A phenylalanine sits beside a proline in a loop of the target, an Apple domain-containing protein from Daphnia. Strands and other loops nearby add polar and charged side chains to the site. The binder is a helical minibinder of 74 residues.

Target sequence: MLRKLIPSTLVTSQLQRMTIYPFFIFLFLLTSVFARSWKIGDNGLVRWDNNCHFLGYVMTQRDVLSEDCGKTCISMPFCTHFTHAGRTCYLKRNTDGWRERDEDNNTCGFIPGRSLQPLRK

Starting binder: QEELQAIQEQQRKDREFGREMMRAMREAKRAGAAKTAAGQAAFRAKVERYLLKVYGRPFAPDDEDFLAYALRQI

Here is the predicted structure of the unmutated complex.
Amino acid sequence: MLRKLIPSTLVTSQLQRMTIYPFFIFLFLLTSVFARSWKIGDNGLVRWDNNCHFLGYVMTQRDVLSEDCGKTCISMPFCTHFTHAGRTCYLKRNTDGWRERDEDNNTCGFIPGRSLQPLRK
Amino acid sequence: QEELQAIQEQQRKDREFGREMMRAMREAKRAGAAKTAAGQAAFRAKVERYLLKVYGRPFAPDDEDFLAYALRQI
């Protein structure tokens, strides 16, 4: 009578694979959290995201819908970036970079080629 | 294809305008242009010229907001 033994090493190997895969997935997710993934808008001219606020440098403001903030900035060649909060598009100018933070209910965006991207750190 | 070319042309114009405006603001700051009516008028005229040259459009009411902001910065 040949007994098929399932060796303990197969069970241990399965556990190691399960442990290793979640660990690598967690490490991969950690590196992704450090970089905002910008959405493309306004026919490719704008980079934008939700839950986002750009600090300072308000040149002027317009009461427009969030979806119209980017094209409003485009129409003003001096506008480099924007934040939409409440009912208001805050149109901004700084060519030397700027700070960003997470902010529920806000959107923010910028126009590549008019200025530097948000200031890191 | 035509849409991609239009995007690239807009981005080229934006880069050209950005470079010209950075130079103009730096020069105006060094000259103290914000301190005098003549300096402010000269800076405005340069902005008008760049808008026409790069974008083919006149100075518009919305550009007054930028002009005021730029003069506070220089």

Every structure, gain, loss and tie described here is computed rather than measured. Each candidate mutates the working design, the best binder so far.

## Candidate 1

What does L51A do in helix 2?

Result: It is predicted to weaken binding greatly. L51 rests against target P77, and the alanine variant has no reliable pose. Alanine is probably too short to cover the proline ring.

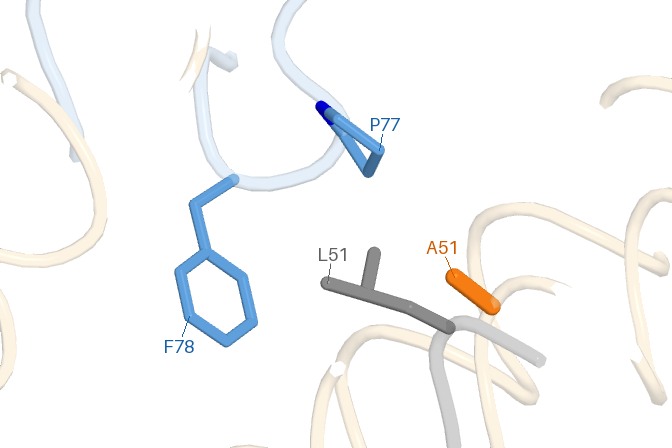
L51A near target P77 and F78, with the old side chain gray, the new one orange and target residues blue. The close-ups each come from a single predicted structure, whose polar contacts are dashed; the discussion ignores those that don't recur across predictions.

## Candidate 2

How do F17Y in helix 1 and Y69L in helix 3 fare together?

Result: The pair is predicted to weaken binding. F17 lies against target P77 and F78, while Y69 touches target V58 and M59 and hydrogen-bonds to the R93 backbone. The variant's placement is uncertain, and either mutation could be responsible.

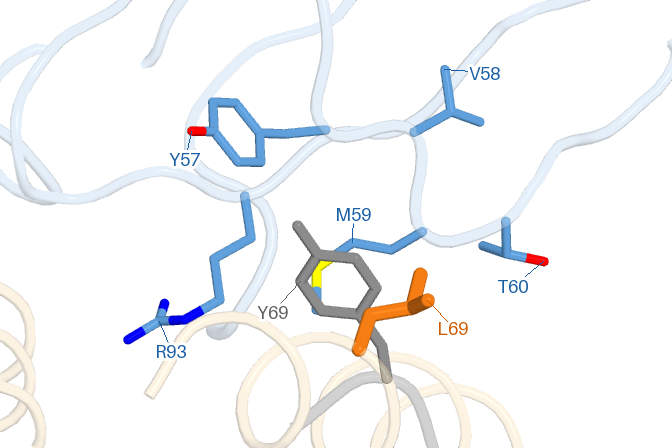
Y69L near target Y57, V58, M59, T60 and R93.

## Candidate 3

What follows from F66L and A70M in helix 3?

Result: Predicted binding strengthens greatly, and this becomes the working design. F66 touches target M59, F78 and R93, whereas L66 meets P77 and F78. M70 reaches target F78, where alanine had no stable contact. Binder M22 also gains contact with that ring, while V47 loses it. Flexible nonpolar side chains may fit around it better, though neither mutation is tested alone.

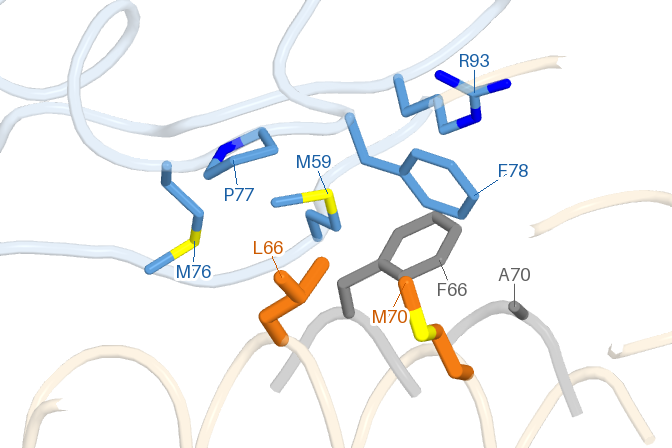
F66L and A70M near target M59, M76, P77, F78 and R93.

## Candidate 4

What happens with F17H in helix 1?

Result: Binding is predicted to weaken. Histidine keeps none of phenylalanine's steady contact with target P77 and F78. The binder shifts, losing its salt bridges to target R114 and R62. A more polar ring seems ill suited to this hydrophobic patch.

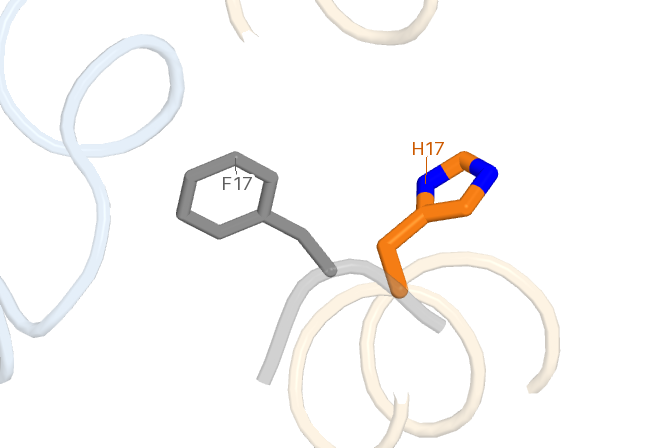
F17H, with the old binder laid onto the new pose and no target residue close enough to draw.

## Candidate 5

What about reversing a charge in helix 1 with R15E?

Result: The mutation is predicted to weaken binding sharply. Arginine and glutamate both merely graze target G113, so the contacts do not explain the loss.

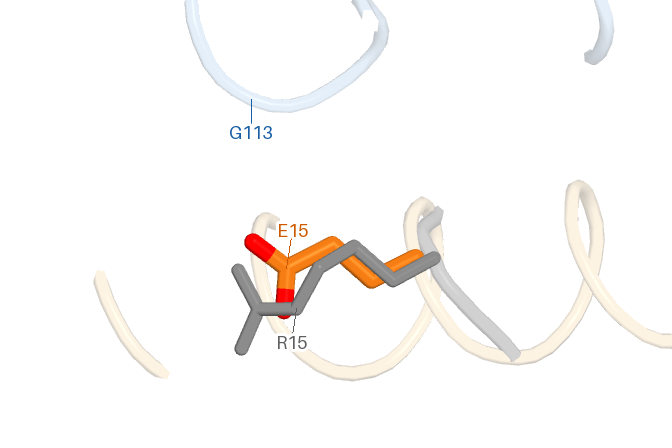
R15E near target G113.

## Candidate 6

What does D14Q change in helix 1?

Result: Predicted binding weakens greatly, with no dependable pose. D14 forms a salt bridge with target R114. Glutamine is polar but neutral, so the missing negative charge is a likely cause.

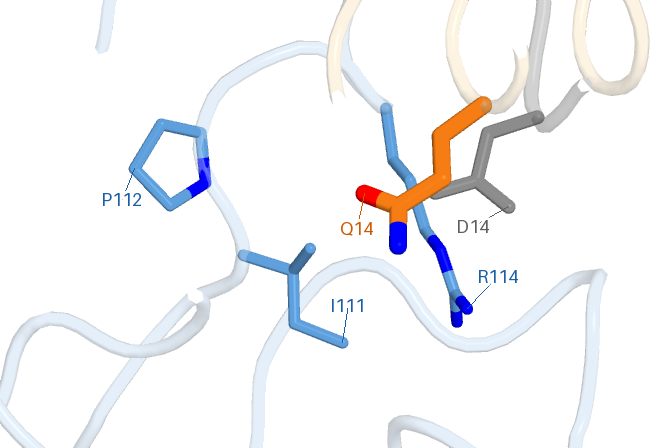
D14Q near target I111, P112 and R114.

## Candidate 7

How does R57I in a binder loop combine with L66W in helix 3?

Result: Together they are predicted to weaken binding severely, leaving the pose unresolved. Isoleucine's side chain cannot replace binder R57's hydrogen bond to the target S75 backbone. Tryptophan may also crowd target P77 and F78, where leucine fits. The two effects cannot be separated.

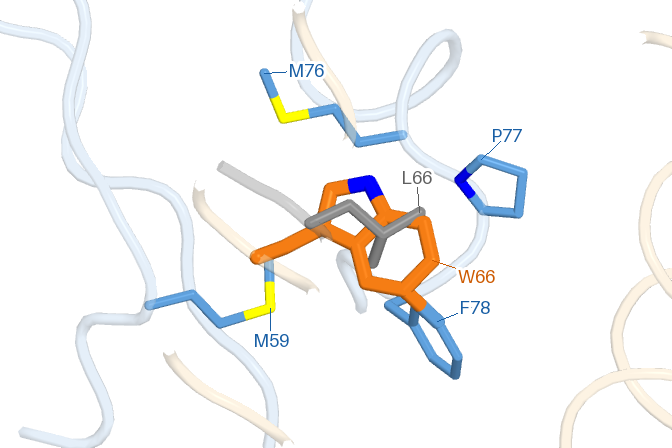
L66W near target M59, M76, P77 and F78.

## Candidate 8

What is the effect of Y69V in helix 3?

Result: It is predicted to weaken binding greatly. In the working design, Y69 lies against target M59, F78 and R93. The valine variant has no trustworthy pose, and its short branch probably cannot replace tyrosine's reach or polar tip.

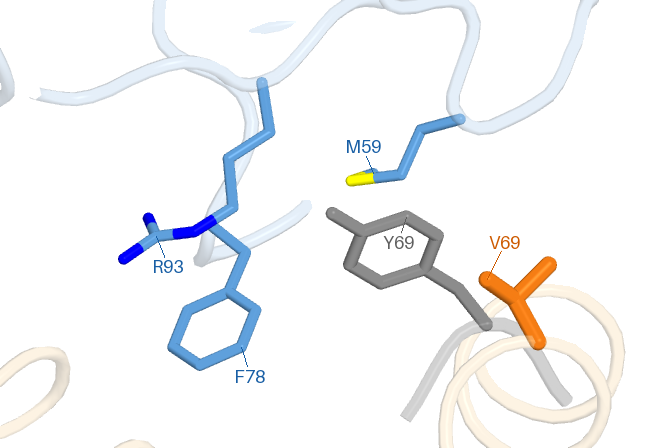
Y69V laid onto the earlier design's pose, near target M59, F78 and R93.

## Candidate 9

And Y69F at the same position?

Result: Predicted binding again weakens greatly. Phenylalanine still touches target M59, F78 and R93, so the contacts offer no explanation. Only the hydroxyl is missing, which suggests that it matters.

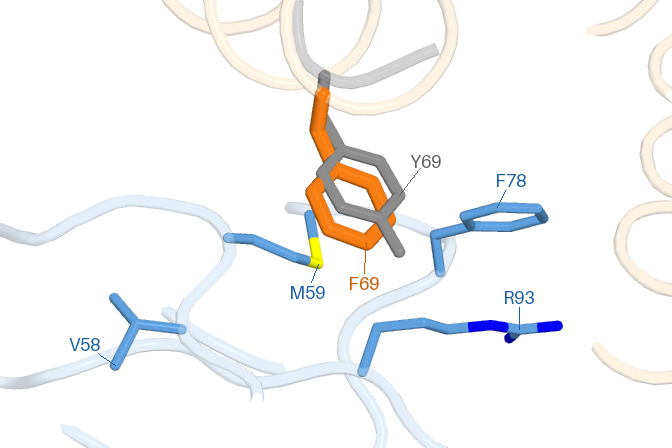
Y69F near target V58, M59, F78 and R93.

## Candidate 10

How does Y55T fare in helix 2?

Result: This is predicted to weaken binding substantially, and the pose becomes uncertain. Y55 sits against target P77. Aromatic rings pair well with proline, and threonine likely offers too little surface.

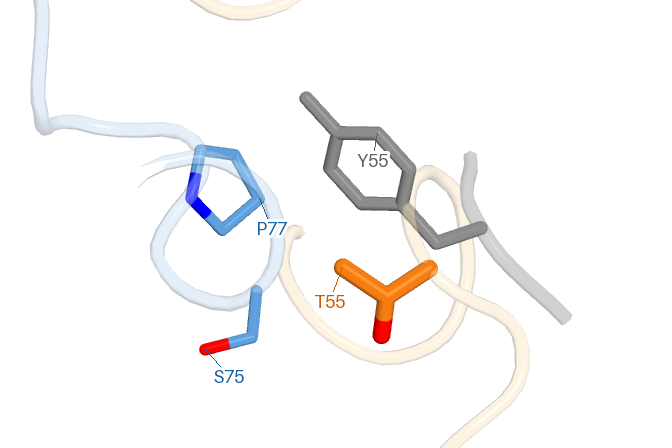
Y55T near target S75 and P77.

## Candidate 11

What does Q11R do in helix 1?

Result: It is predicted to strengthen binding and joins the working design. Glutamine only brushes target P112 and G113, while arginine hydrogen-bonds to the P112 backbone. That bond may outweigh repulsion from nearby target R47.

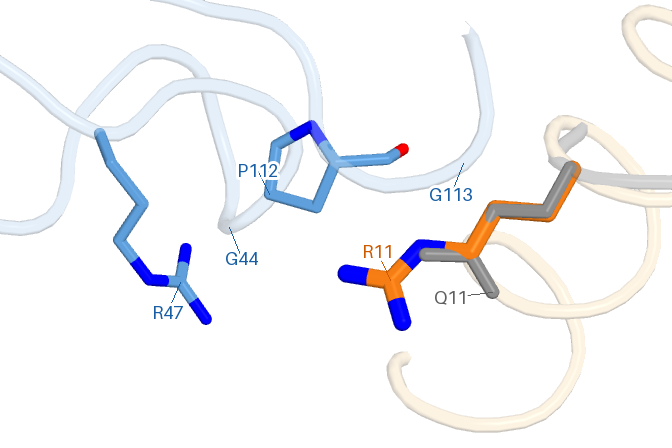
Q11R near target G44, R47, P112 and G113.

## Candidate 12

What comes of G18E and A31Q in helix 1, with D62L in helix 3?

Result: The trio is predicted to strengthen binding, and all three are carried forward. Where glycine hardly reaches target F78, E18 leans on it and forms a salt bridge with target R93. Binder L62 trades aspartate's salt bridge and backbone hydrogen bond with target R62 for packing against target R62, M76 and L91. Position 31 has no lasting contact before or after. The new charge pair and nonpolar packing may both help, but neither is isolated.

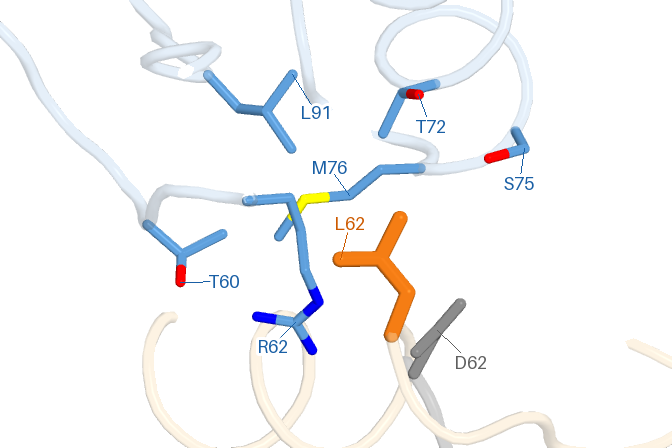
D62L near target T60, R62, T72, S75, M76 and L91.

## Candidate 13

What if D14Q in helix 1, R57T in the loop and L62Y in helix 3 come together?

Result: Binding is predicted to weaken greatly, with no reliable placement. The mutations replace the partners of target R114 and S75 and put a bulkier ring where leucine meets target R62, M76 and L91. D14Q is damaging alone in an earlier design, so little can be concluded about the others.

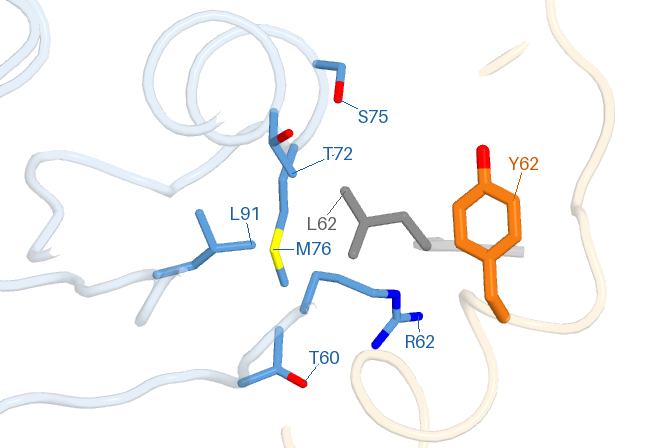
L62Y laid onto the earlier design's pose, near target T60, R62, T72, S75, M76 and L91.

## Candidate 14

How do Q8E and R11Q fare in helix 1?

Result: Predicted binding is essentially unchanged, and the working design stays. Position 8 has no persistent contact either way. Q11 touches target G113 in place of arginine's hydrogen bond to P112. That bond may be dispensable in this design, unless Q8E offsets its loss.

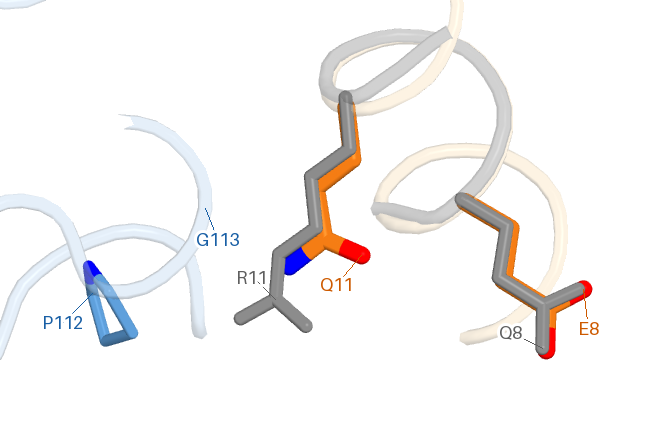
R11Q and Q8E near target P112 and G113.

## Candidate 15

What do Q10L, D14L and M25L do in helix 1?

Result: They are predicted to weaken binding sharply, and no clear pose emerges. Beforehand, Q10 touches target L45, D14 pairs with target R114, and M25 touches target F78. Losing the salt bridge is a plausible cause, as with D14Q, though the other mutations may contribute.

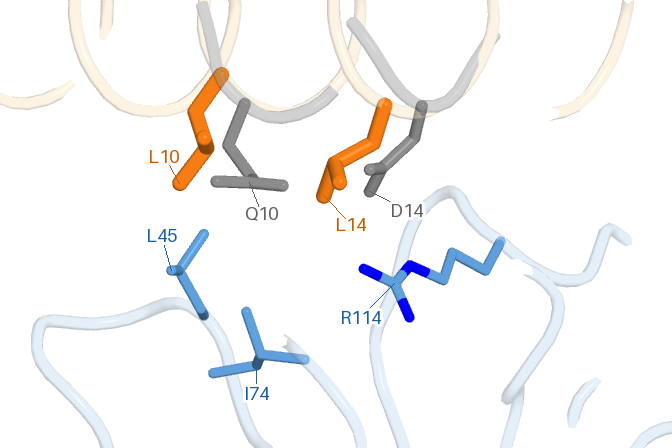
D14L and Q10L laid onto the earlier design's pose, near target L45, I74 and R114.

## Candidate 16

What happens with L66R and Y69F in helix 3?

Result: Predicted binding weakens greatly, and the pose is in doubt. Arginine brings charge to where leucine meets target M76, P77 and F78, which is probably unfavorable. However, Y69F, at the contact with target M59, F78 and R93, is costly alone in an earlier design and could account for the loss.

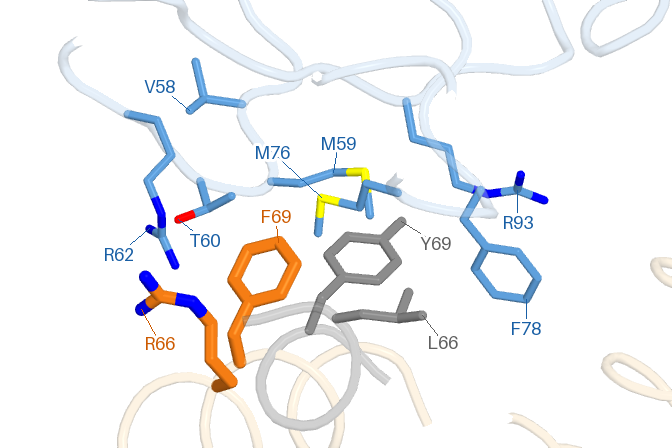
L66R and Y69F laid onto the earlier design's pose, near target V58, M59, T60, R62, M76, F78 and R93.

## What this target wants

The best design overall is candidate 12, carrying Q11R, G18E, A31Q, D62L, F66L and A70M. Its modelled interface is confident, and it is predicted to bind much more strongly than the start.

Final binder: QEELQAIQEQRRKDREFEREMMRAMREAKRQGAAKTAAGQAAFRAKVERYLLKVYGRPFAPLDEDLLAYMLRQI

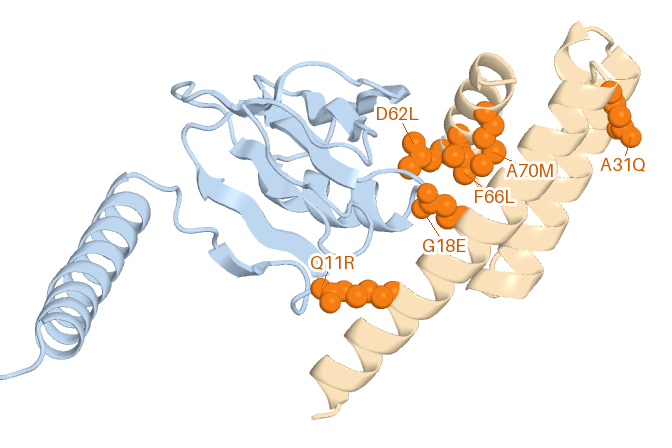
The whole final complex, target pale blue and binder pale orange, with side chains that differ from the start as orange spheres.

The predictions favor a largely hydrophobic cradle for target P77 and F78, built from binder F17, M21, M22, M25, Y55, L66 and M70. They also favor leucine at binder position 51 and tyrosine, hydroxyl included, at 69.

Around that core, binder acids meet target arginines: D14 with R114, E18 with R93 and D65 with R62. Only D14 is tested alone. Binder L62 covers target M76 and L91, although its support comes from a combined change, and arginine at binder position 11 looks helpful but possibly optional.

The predictions argue against shrinking binder positions 51, 55 or 69, making 17 more polar, neutralizing 14 or placing glutamate at 15. Tryptophan and arginine at 66 are doubtful choices, though each appears only alongside another mutation.